Client: The target is a Redoxin domain protein (precursor) from Bacteroidales. Its sequence: MKEETDNRDTGFIVAVGDPAPDFQIHYQDGNTQSLKSLRGKVVLIQFAASWCKVCQDIMPLMEREFNLRYKSHPDFTLFAVCRGQTPEEVQQFAEKVKVTYPLTLDEDESIFRLYALAKAGVTRNVLIDKDGKIVYLTRLYNEQEFAQLNKTIDSLLQP
The binder we start from, our first working design: SVEDDLEALRMAKGNPPGSLSFVEYLAYIGNDERVKEVIRRAIENGEAELFIEVVEAGFEYEEDEEAIERVRRLAERFGLKLKN

Structure prediction before any mutation:
């Protein structure tokens, strides 16, 4: 029997309450920074790939409901981690989907594997609070989960 | 667009995470008319065997039998024979 209310059955290897595994964020321009350097900010990570049709379908929603919605908040950041893709594939993907948040590199999938099983599905979001703690996880698209994402981000951004 | 869906199918070849993602799209996310058009176009383009290959590869990682059965029924409506 599968339990769909617990992250253990979704292919995540992290859980709400865990410190977010650190990694180097690889921007398309060649710049890097650690996830840890973003302490003090609420961080939303989207795991995606150009071969992921579900990711493509939710990216307009990610742009509207998160990126643009919180654009004026200096303590919020959103980026995608593009699992298993070359810089050229990610560039083509960025041109196709036309979101304005960064699509970052994870060519060898090493970043994805910090958060999920190697054979798990790609479509996931991870919400990290200002102290670097994972506070919410989503799998695929679910309207209730995305509404909860907004509520949680709103709460975390309050003084 | 349907062409974006067909490109996702092509990118899933030999790509187990991509094959799973395509099955997830067919089973849970895509609307019926869009998914039917994708299958129809894949057949018209001579990509029926690619579609079968990708879906069967995705089934190796999908554990939800209802999702598998839903995708199987969709494909069979178009005359495609899936092994699982």
Nothing here has been tested at the bench: structures and effects on binding alike are a model's predictions. Take the first mutant, arginine in place of Tyr61 on the binder's helix 4. How would you classify its effect on interface affinity: enhancing, neutral or detrimental?

Consultant: Detrimental, and strongly so, by prediction. Tyr61 lies against the target's Lys119; with arginine, the model finds no dependable placement for the binder. One likely factor is that arginine brings a positive charge towards a lysine. The working design is unchanged.

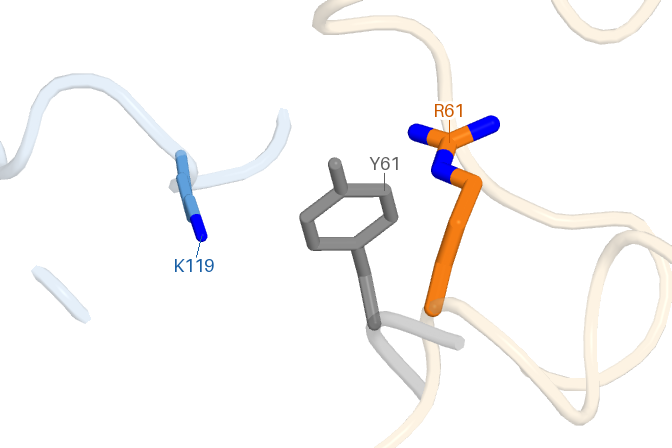
Arginine in place of Tyr61 near the target's Lys119, with the old side chain gray, the new one orange and the target blue. Throughout, dashed lines are the polar contacts of just the one model drawn; the text goes by what most predictions agree on, which may be fewer bonds.

Client: The next mutant has three mutations: asparagine in place of Asp4 on helix 1, tryptophan in place of Ile29 in a loop, and glutamine in place of Tyr61. Is it a poorer binder than the working design?

Consultant: Yes, a much poorer one, as modelled. Asp4 forms a salt bridge with the target's Lys96, Ile29 rests on Val54 and Tyr61 on Lys119. None of these can be relied on in the mutant, whose docking is uncertain. Asparagine has no charge to offer Lys96, which may contribute, but the three mutations can't be separated. The working design stays.

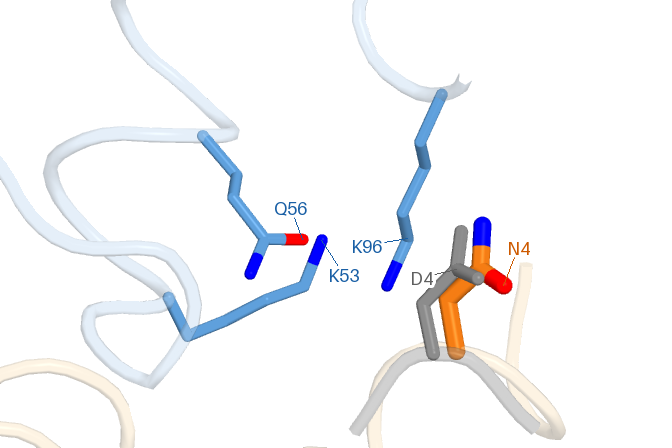
Asparagine in place of Asp4, with the target's Lys53, Gln56 and Lys96.

Client: What would you expect from alanine in place of Ser19, on helix 2?

Consultant: Expect stronger binding, according to the model. The contacts don't explain why: neither serine nor alanine steadily touches the target. Nearby, the binder's Tyr28 gains contact with the target's Val54 and Tyr141, while Ile29 lets go of Val54. Ala19 is carried forward into the working design.

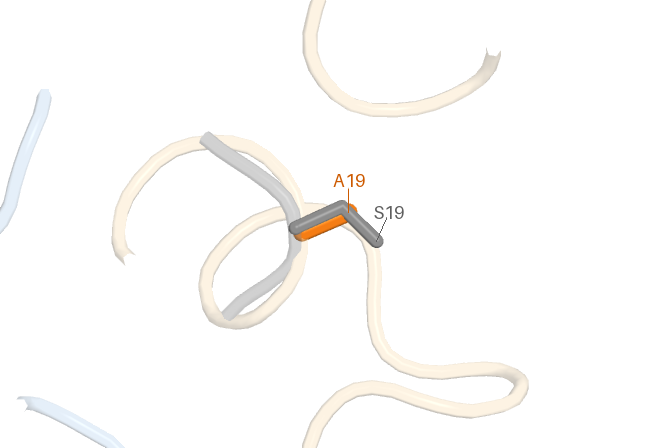
Alanine in place of Ser19, with no target residue close enough to be drawn.

Client: Now leucine in place of Glu63, in a loop. Tighter or looser binding?

Consultant: Looser, the prediction says, by a clear margin. Glu63 only grazes the target's Thr10, and leucine loses even that. The binder also shifts, moving Tyr28 from Val54 and Tyr141 to Leu140. Perhaps a greasy side chain simply suits polar Thr10 less well. Glu63 stays in the working design.

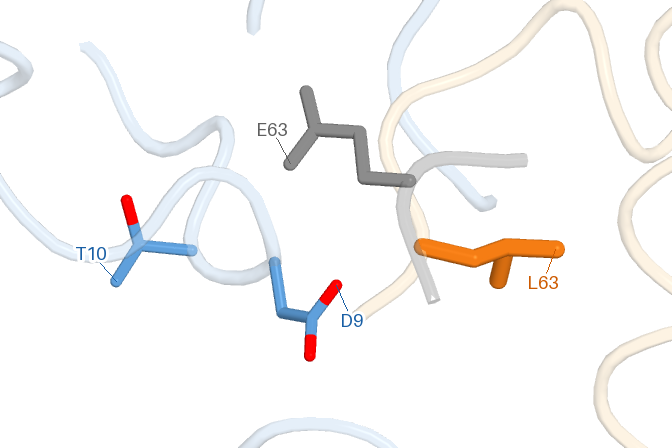
Leucine in place of Glu63, with the target's Asp9 and Thr10.

Client: Four mutations together: valine in place of Ala8 on helix 1, and on helix 2 alanine in place of Glu24, glutamine in place of Tyr25 and phenylalanine in place of Tyr28. Does this improve binding?

Consultant: No, it is predicted to make binding much worse. Glu24 pairs with the target's Arg139 and covers Leu140, Tyr25 covers Lys53 and Val54, and Tyr28 reaches Val54 and Tyr141. The mutant has no trustworthy pose in which to look for replacements. Losing Glu24's negative charge opposite Arg139 is a plausible cause, though not an isolated one. The working design is kept.

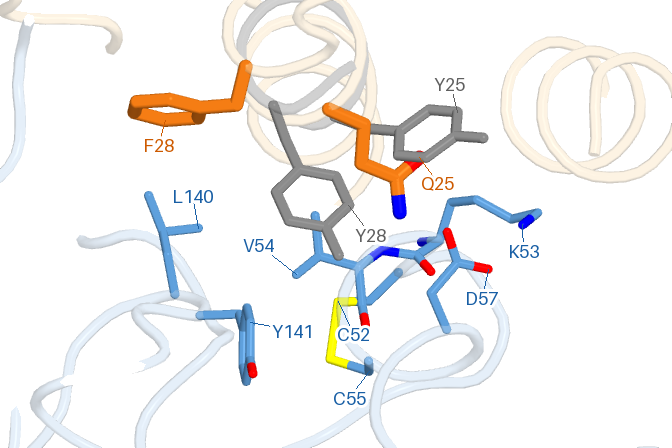
Phenylalanine in place of Tyr28 and glutamine in place of Tyr25, laid onto the earlier pose beside the target's Lys53, Val54, Leu140 and Tyr141.

Client: Say we engineer in isoleucine in place of Val2 on helix 1, asparagine in place of Pro17 on helix 2, leucine in place of Glu62 in a loop and alanine in place of Ile68 on helix 5. Gain, loss or no real change?

Consultant: No real change is predicted. Positions 2, 62 and 68 don't steadily touch the target before or after. Pro17 sits on the target's Trp51 and Arg83; Asn17 keeps Trp51 and hydrogen-bonds to Arg83. Elsewhere contacts are traded: Tyr61 leaves Lys119, while Ile29 returns to Val54. These exchanges may roughly cancel. None of the four is carried forward.

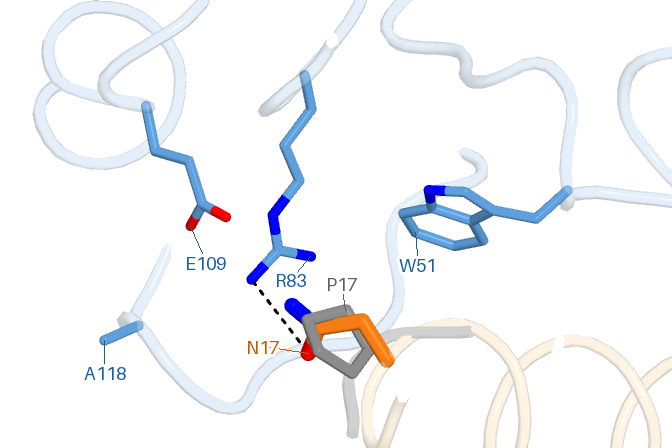
Asparagine in place of Pro17 in the four-mutation mutant, with the target's Trp51, Arg83, Glu109 and Ala118.

Client: Then asparagine in place of Pro17 by itself. Enhancing, neutral or detrimental?

Consultant: Detrimental, and heavily, in the model's ranking. Asn17 still lies on the target's Trp51, but this time no hydrogen bond to Arg83 appears, and the binder's Asp4 loses its contact with Lys53. That missing bond may matter, though it hardly seems enough for so large a drop. Pro17 remains in the working design.

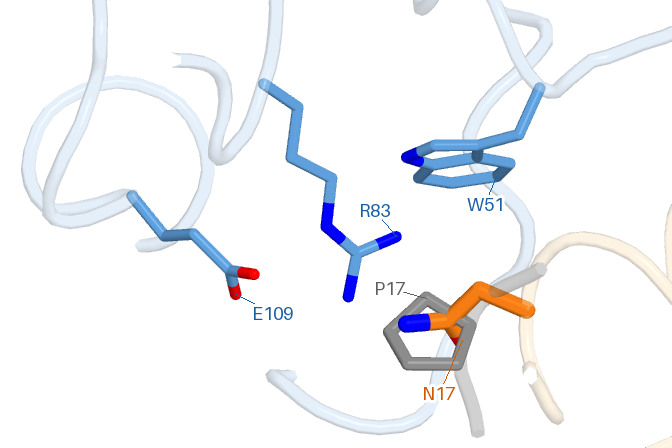
Asparagine in place of Pro17 as a single mutation, with the target's Trp51, Arg83 and Glu109.

Client: Back to arginine in place of Tyr61, now with Ala19 present. Is this mutant a poorer binder than the working design?

Consultant: No, an equivalent one, by prediction. Tyr61's contact with the target's Lys119 goes, and Arg61 comes near Arg83, a like charge. Since little changes overall, the tyrosine's contact probably counts for little here. Why the same mutation looked so harmful in the starting design is not clear from the contacts. Tyr61 is retained.

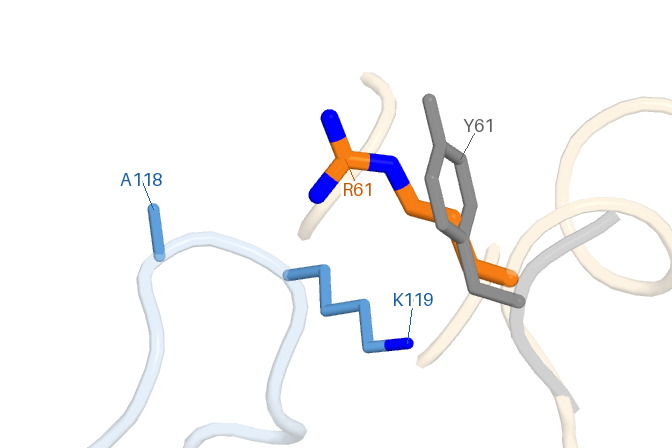
Arginine in place of Tyr61 in the Ala19 background, with the target's Ala118 and Lys119.

Client: What would you expect from glutamine in place of Ala8, valine in place of Gly18 and asparagine in place of Glu63?

Consultant: Expect much weaker binding, on the model's ranking. Yet the contacts look richer: Gln8 hydrogen-bonds to the backbone of the target's Trp51 and lies on Lys53, Val18 covers Trp51, and Asn63 bonds to the backbone of Arg8 and touches Asp9. The one listed loss, Asp4 from Lys53, hardly accounts for the result, so it stays unexplained. The working design stands.

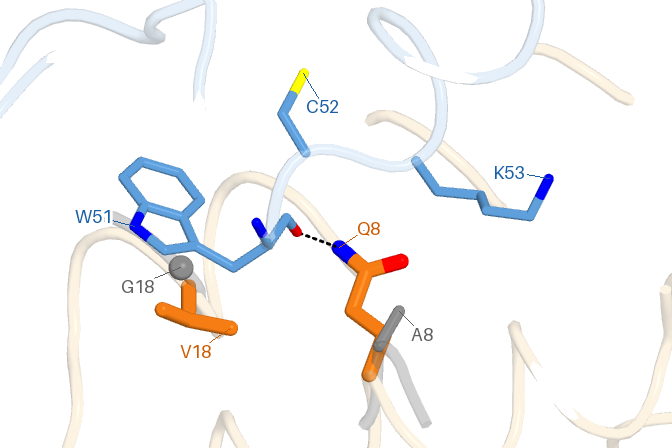
Glutamine in place of Ala8 and valine in place of Gly18, with the target's Trp51, Cys52 and Lys53.

Client: Tyrosine in place of Glu24, alone. Tighter or looser?

Consultant: Looser, by a large predicted margin. Glu24 holds a salt bridge with the target's Arg139 and lies against Leu140. With tyrosine the model can't place the binder reliably. Tyrosine is bulky and has no negative charge to pair with Arg139, which probably explains much of it. Glu24 stays.

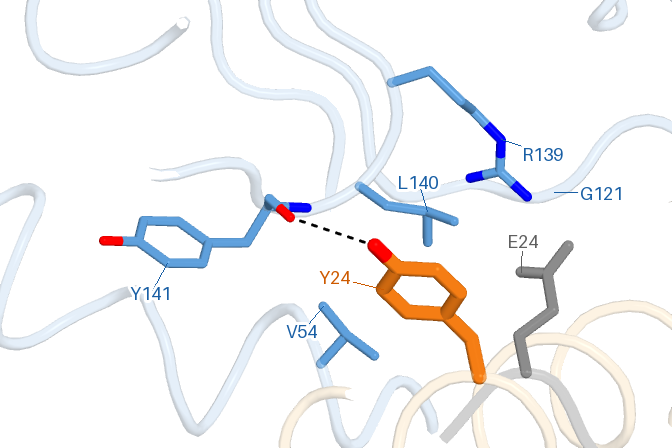
Tyrosine in place of Glu24, with the target's Val54, Gly121, Arg139, Leu140 and Tyr141.

Client: Does it improve binding to put asparagine in place of Asp5 on helix 1, with tyrosine in place of Leu20 and isoleucine in place of Tyr25 on helix 2?

Consultant: No, binding is predicted to be far worse. Asp5 forms a salt bridge with the target's Lys53, Tyr25 covers Lys53 and Val54, and Leu20 skims Lys119, Ala120 and Gly121. The mutant's pose is too uncertain to read. Removing Asp5's charge beside Lys53 could hurt, but the blame can't be divided. All three original residues stay.

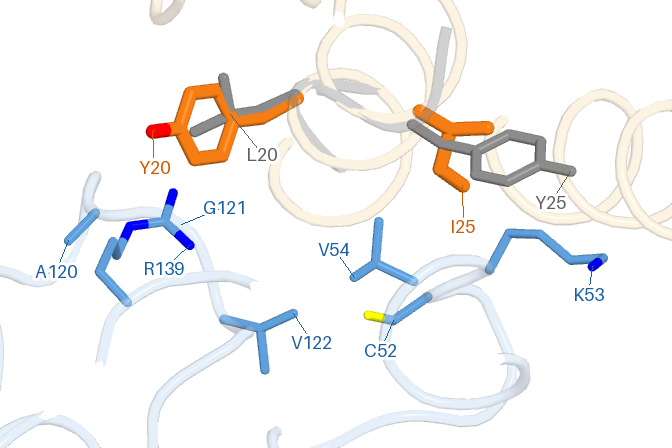
Tyrosine in place of Leu20 and isoleucine in place of Tyr25, laid onto the earlier pose by the target's Lys53, Val54, Ala120 and Gly121.

Client: Say we engineer in histidine in place of Tyr28. Gain, loss or no real change?

Consultant: No real change, the model suggests. Tyr28 touches the target's Val54 and Tyr141; His28 touches nothing steadily. Losing both contacts at no apparent cost implies that they contribute little. Tyr28 is kept.

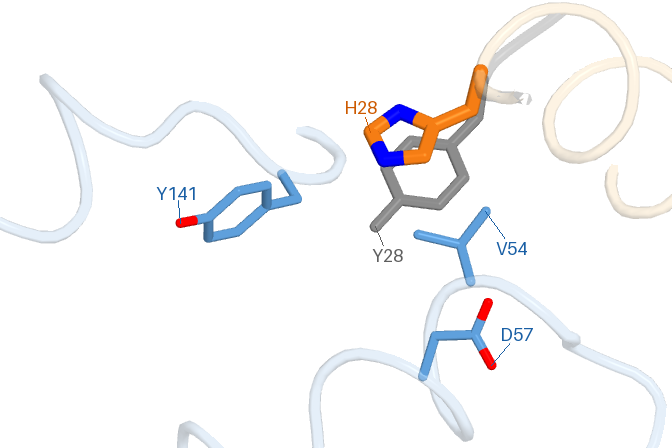
Histidine in place of Tyr28, with the target's Val54, Asp57 and Tyr141.

Client: Four at once: phenylalanine in place of Ala8, asparagine in place of Pro17, valine in place of Ile52 on helix 4 and arginine in place of Tyr61. How would you classify the effect?

Consultant: Enhancing, by prediction. Ala8 only brushes the target's Trp51 and Lys53, whereas Phe8 covers Trp51, Cys52, Lys53 and Gln56. Asn17 keeps Trp51 and bonds to Arg83. Arg61 stays on Lys119 and bonds to its backbone, despite nearby Arg83. Position 52 makes no steady contact. The large aromatic ring at position 8 is a likely contributor, though not a proven one. All four mutations join the working design.

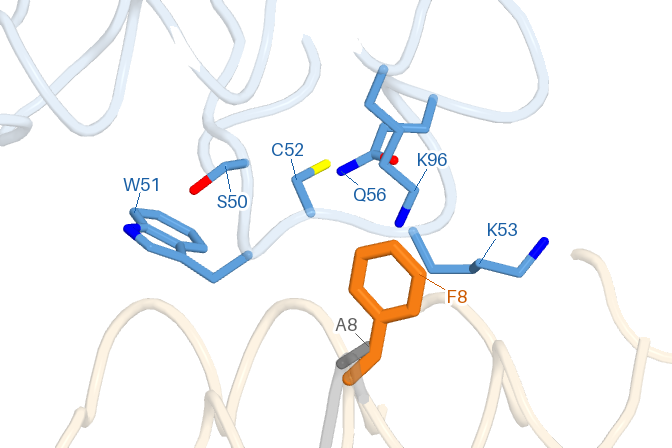
Phenylalanine in place of Ala8, with the target's Ser50, Trp51, Cys52, Lys53, Gln56 and Lys96.

Client: On helix 2, alanine in place of Gly18, alanine in place of Ser21 and valine in place of Tyr28. Is this mutant a poorer binder?

Consultant: No, a better one, as computed. Ala18 settles on the target's Trp51, which Gly18 only brushes, and Ala21 touches Cys52 as well as Trp51. Val28 merely grazes Val54 and Leu140, less than Tyr28 did, and Arg61 loses its backbone bond to Lys119. Small nonpolar side chains may suit the surface by Trp51. All three mutations are carried forward, without separate credit.

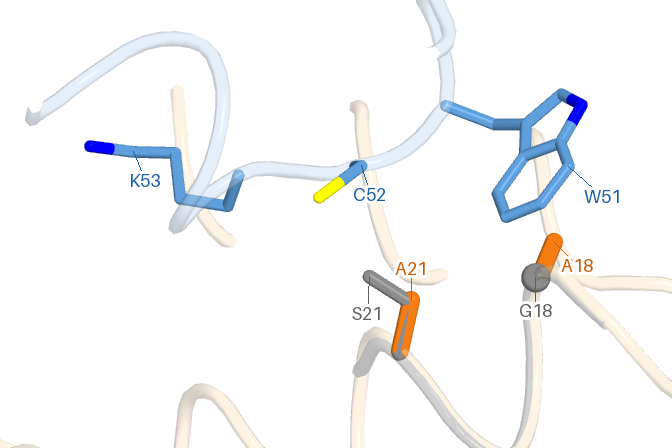
Alanine in place of Ser21 and of Gly18, with the target's Trp51, Cys52 and Lys53.

Client: What would you expect from tyrosine in place of Asp5, leucine in place of Glu24, phenylalanine in place of Tyr25 and glutamate in place of Arg61?

Consultant: Expect much weaker binding, says the model. At stake are Glu24's salt bridge with the target's Arg139, Tyr25's cover over Lys53 and Val54, and Arg61's contact with Lys119; no credible pose preserves them. Leucine can't pair with Arg139, a probable factor among four. The working design is unchanged.

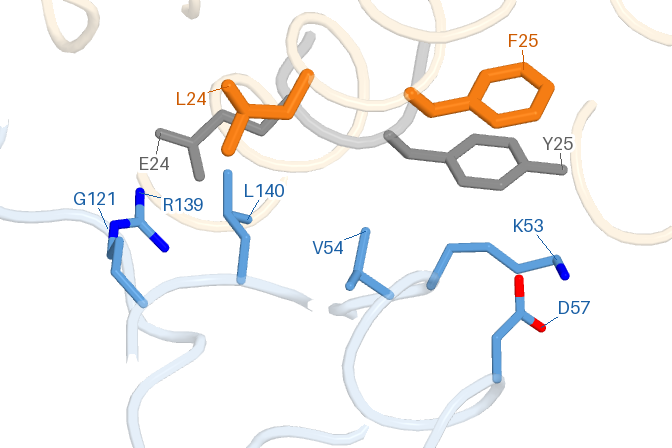
Leucine in place of Glu24 and phenylalanine in place of Tyr25, laid onto the earlier pose by the target's Lys53, Val54, Arg139 and Leu140.

Client: Arginine in place of Met11 on helix 1, phenylalanine in place of Tyr25, alanine in place of Val28 and arginine in place of Glu63. Tighter or looser?

Consultant: Looser, by a wide predicted margin. Met11 lies on the target's Trp51, and Glu63 now hydrogen-bonds to Thr10, side chain and backbone, although Asp9 is an uncomfortable like charge nearby. The mutant can't be docked with any certainty. Swapping greasy Met11 for a charged residue may be part of it. None of the four is adopted.

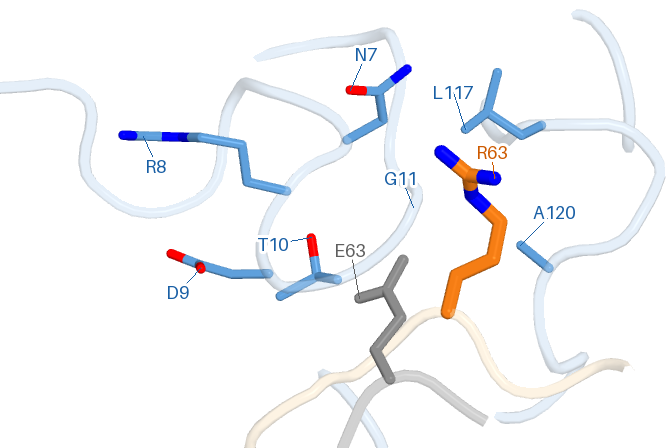
Arginine in place of Glu63, with the target's Arg8, Asp9, Thr10 and Gly11 among the residues drawn.

Client: Does it improve binding to put serine in place of Ala18, leucine in place of Ala21, glutamate in place of Arg61 and valine in place of Glu63?

Consultant: No, it is predicted to be far worse. Ala18 and Ala21 sit on the target's Trp51, Ala21 also on Cys52, and Glu63 bonds to Thr10. The model has no firm pose for the mutant. Valine can't replace Glu63's hydrogen bonds, one possible reason among several. The working design stays.

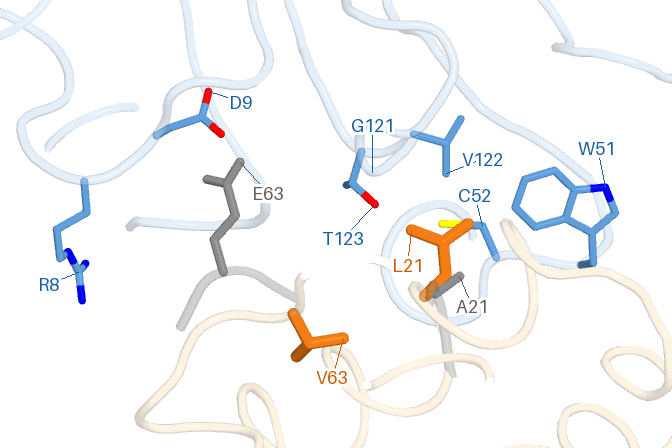
Valine in place of Glu63 and leucine in place of Ala21, laid onto the earlier pose by the target's Arg8, Asp9, Trp51 and Cys52.

Client: Say we engineer in methionine in place of Phe8, aspartate in place of Asn17 and serine in place of Arg61. Gain, loss or no real change?

Consultant: A loss, plain but not extreme, by prediction. Met8 keeps the target's Trp51 and Lys53 but drops Cys52 and Gln56. Asp17 gains a salt bridge with Arg83 yet sits near Glu109, a like charge, where Asn17 hydrogen-bonds to both. Ser61 scarcely reaches Lys119. The reduced contact at position 8 may weigh most, but that isn't isolated. The working design is kept.

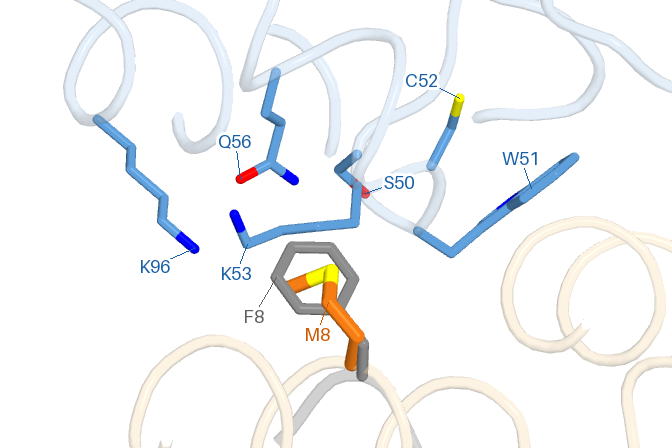
Methionine in place of Phe8, with the target's Ser50, Trp51, Cys52, Lys53, Gln56 and Lys96.

Client: So which design ends up best?

Consultant: The one carrying Phe8, Asn17, Ala18, Ala19, Ala21, Val28, Val52 and Arg61, predicted to bind far more strongly than the starting design. Its sequence: SVEDDLEFLRMAKGNPNAALAFVEYLAVIGNDERVKEVIRRAIENGEAELFVEVVEAGFEREEDEEAIERVRRLAERFGLKLKN

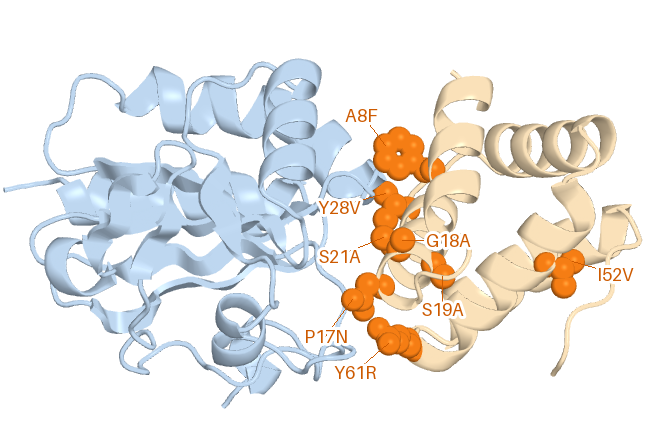
The whole final complex, target pale blue and binder pale orange, with the side chains that differ from the start as orange spheres.

Client: What does this target want from a binder?

Consultant: The predictions favor a nonpolar patch over the target's Trp51: a large aromatic at position 8, methionine at 11 and small alanines at 18 and 21. The support comes from grouped mutations, so each share is uncertain. Beside it, they favor keeping Glu24 for Arg139; tyrosine there fails even alone. Keep Tyr25 over Lys53 and Val54, since every mutant that replaces it fails, though always in company. Keep Glu63 for Thr10: leucine alone weakens the predicted binding.

Some positions depend on their surroundings. Asn17 does badly alone but well alongside Phe8 and its partners, and arginine at 61 ranges from harmful to harmless. Position 28 tolerates histidine, and valine fits the best design. Avoid stripping negative charge that faces the target's lysines and Arg139, and don't judge by contact counts alone: Ala19 helps without touching the target, while the mutant with Gln8, Val18 and Asn63 gains contacts and still ranks far lower.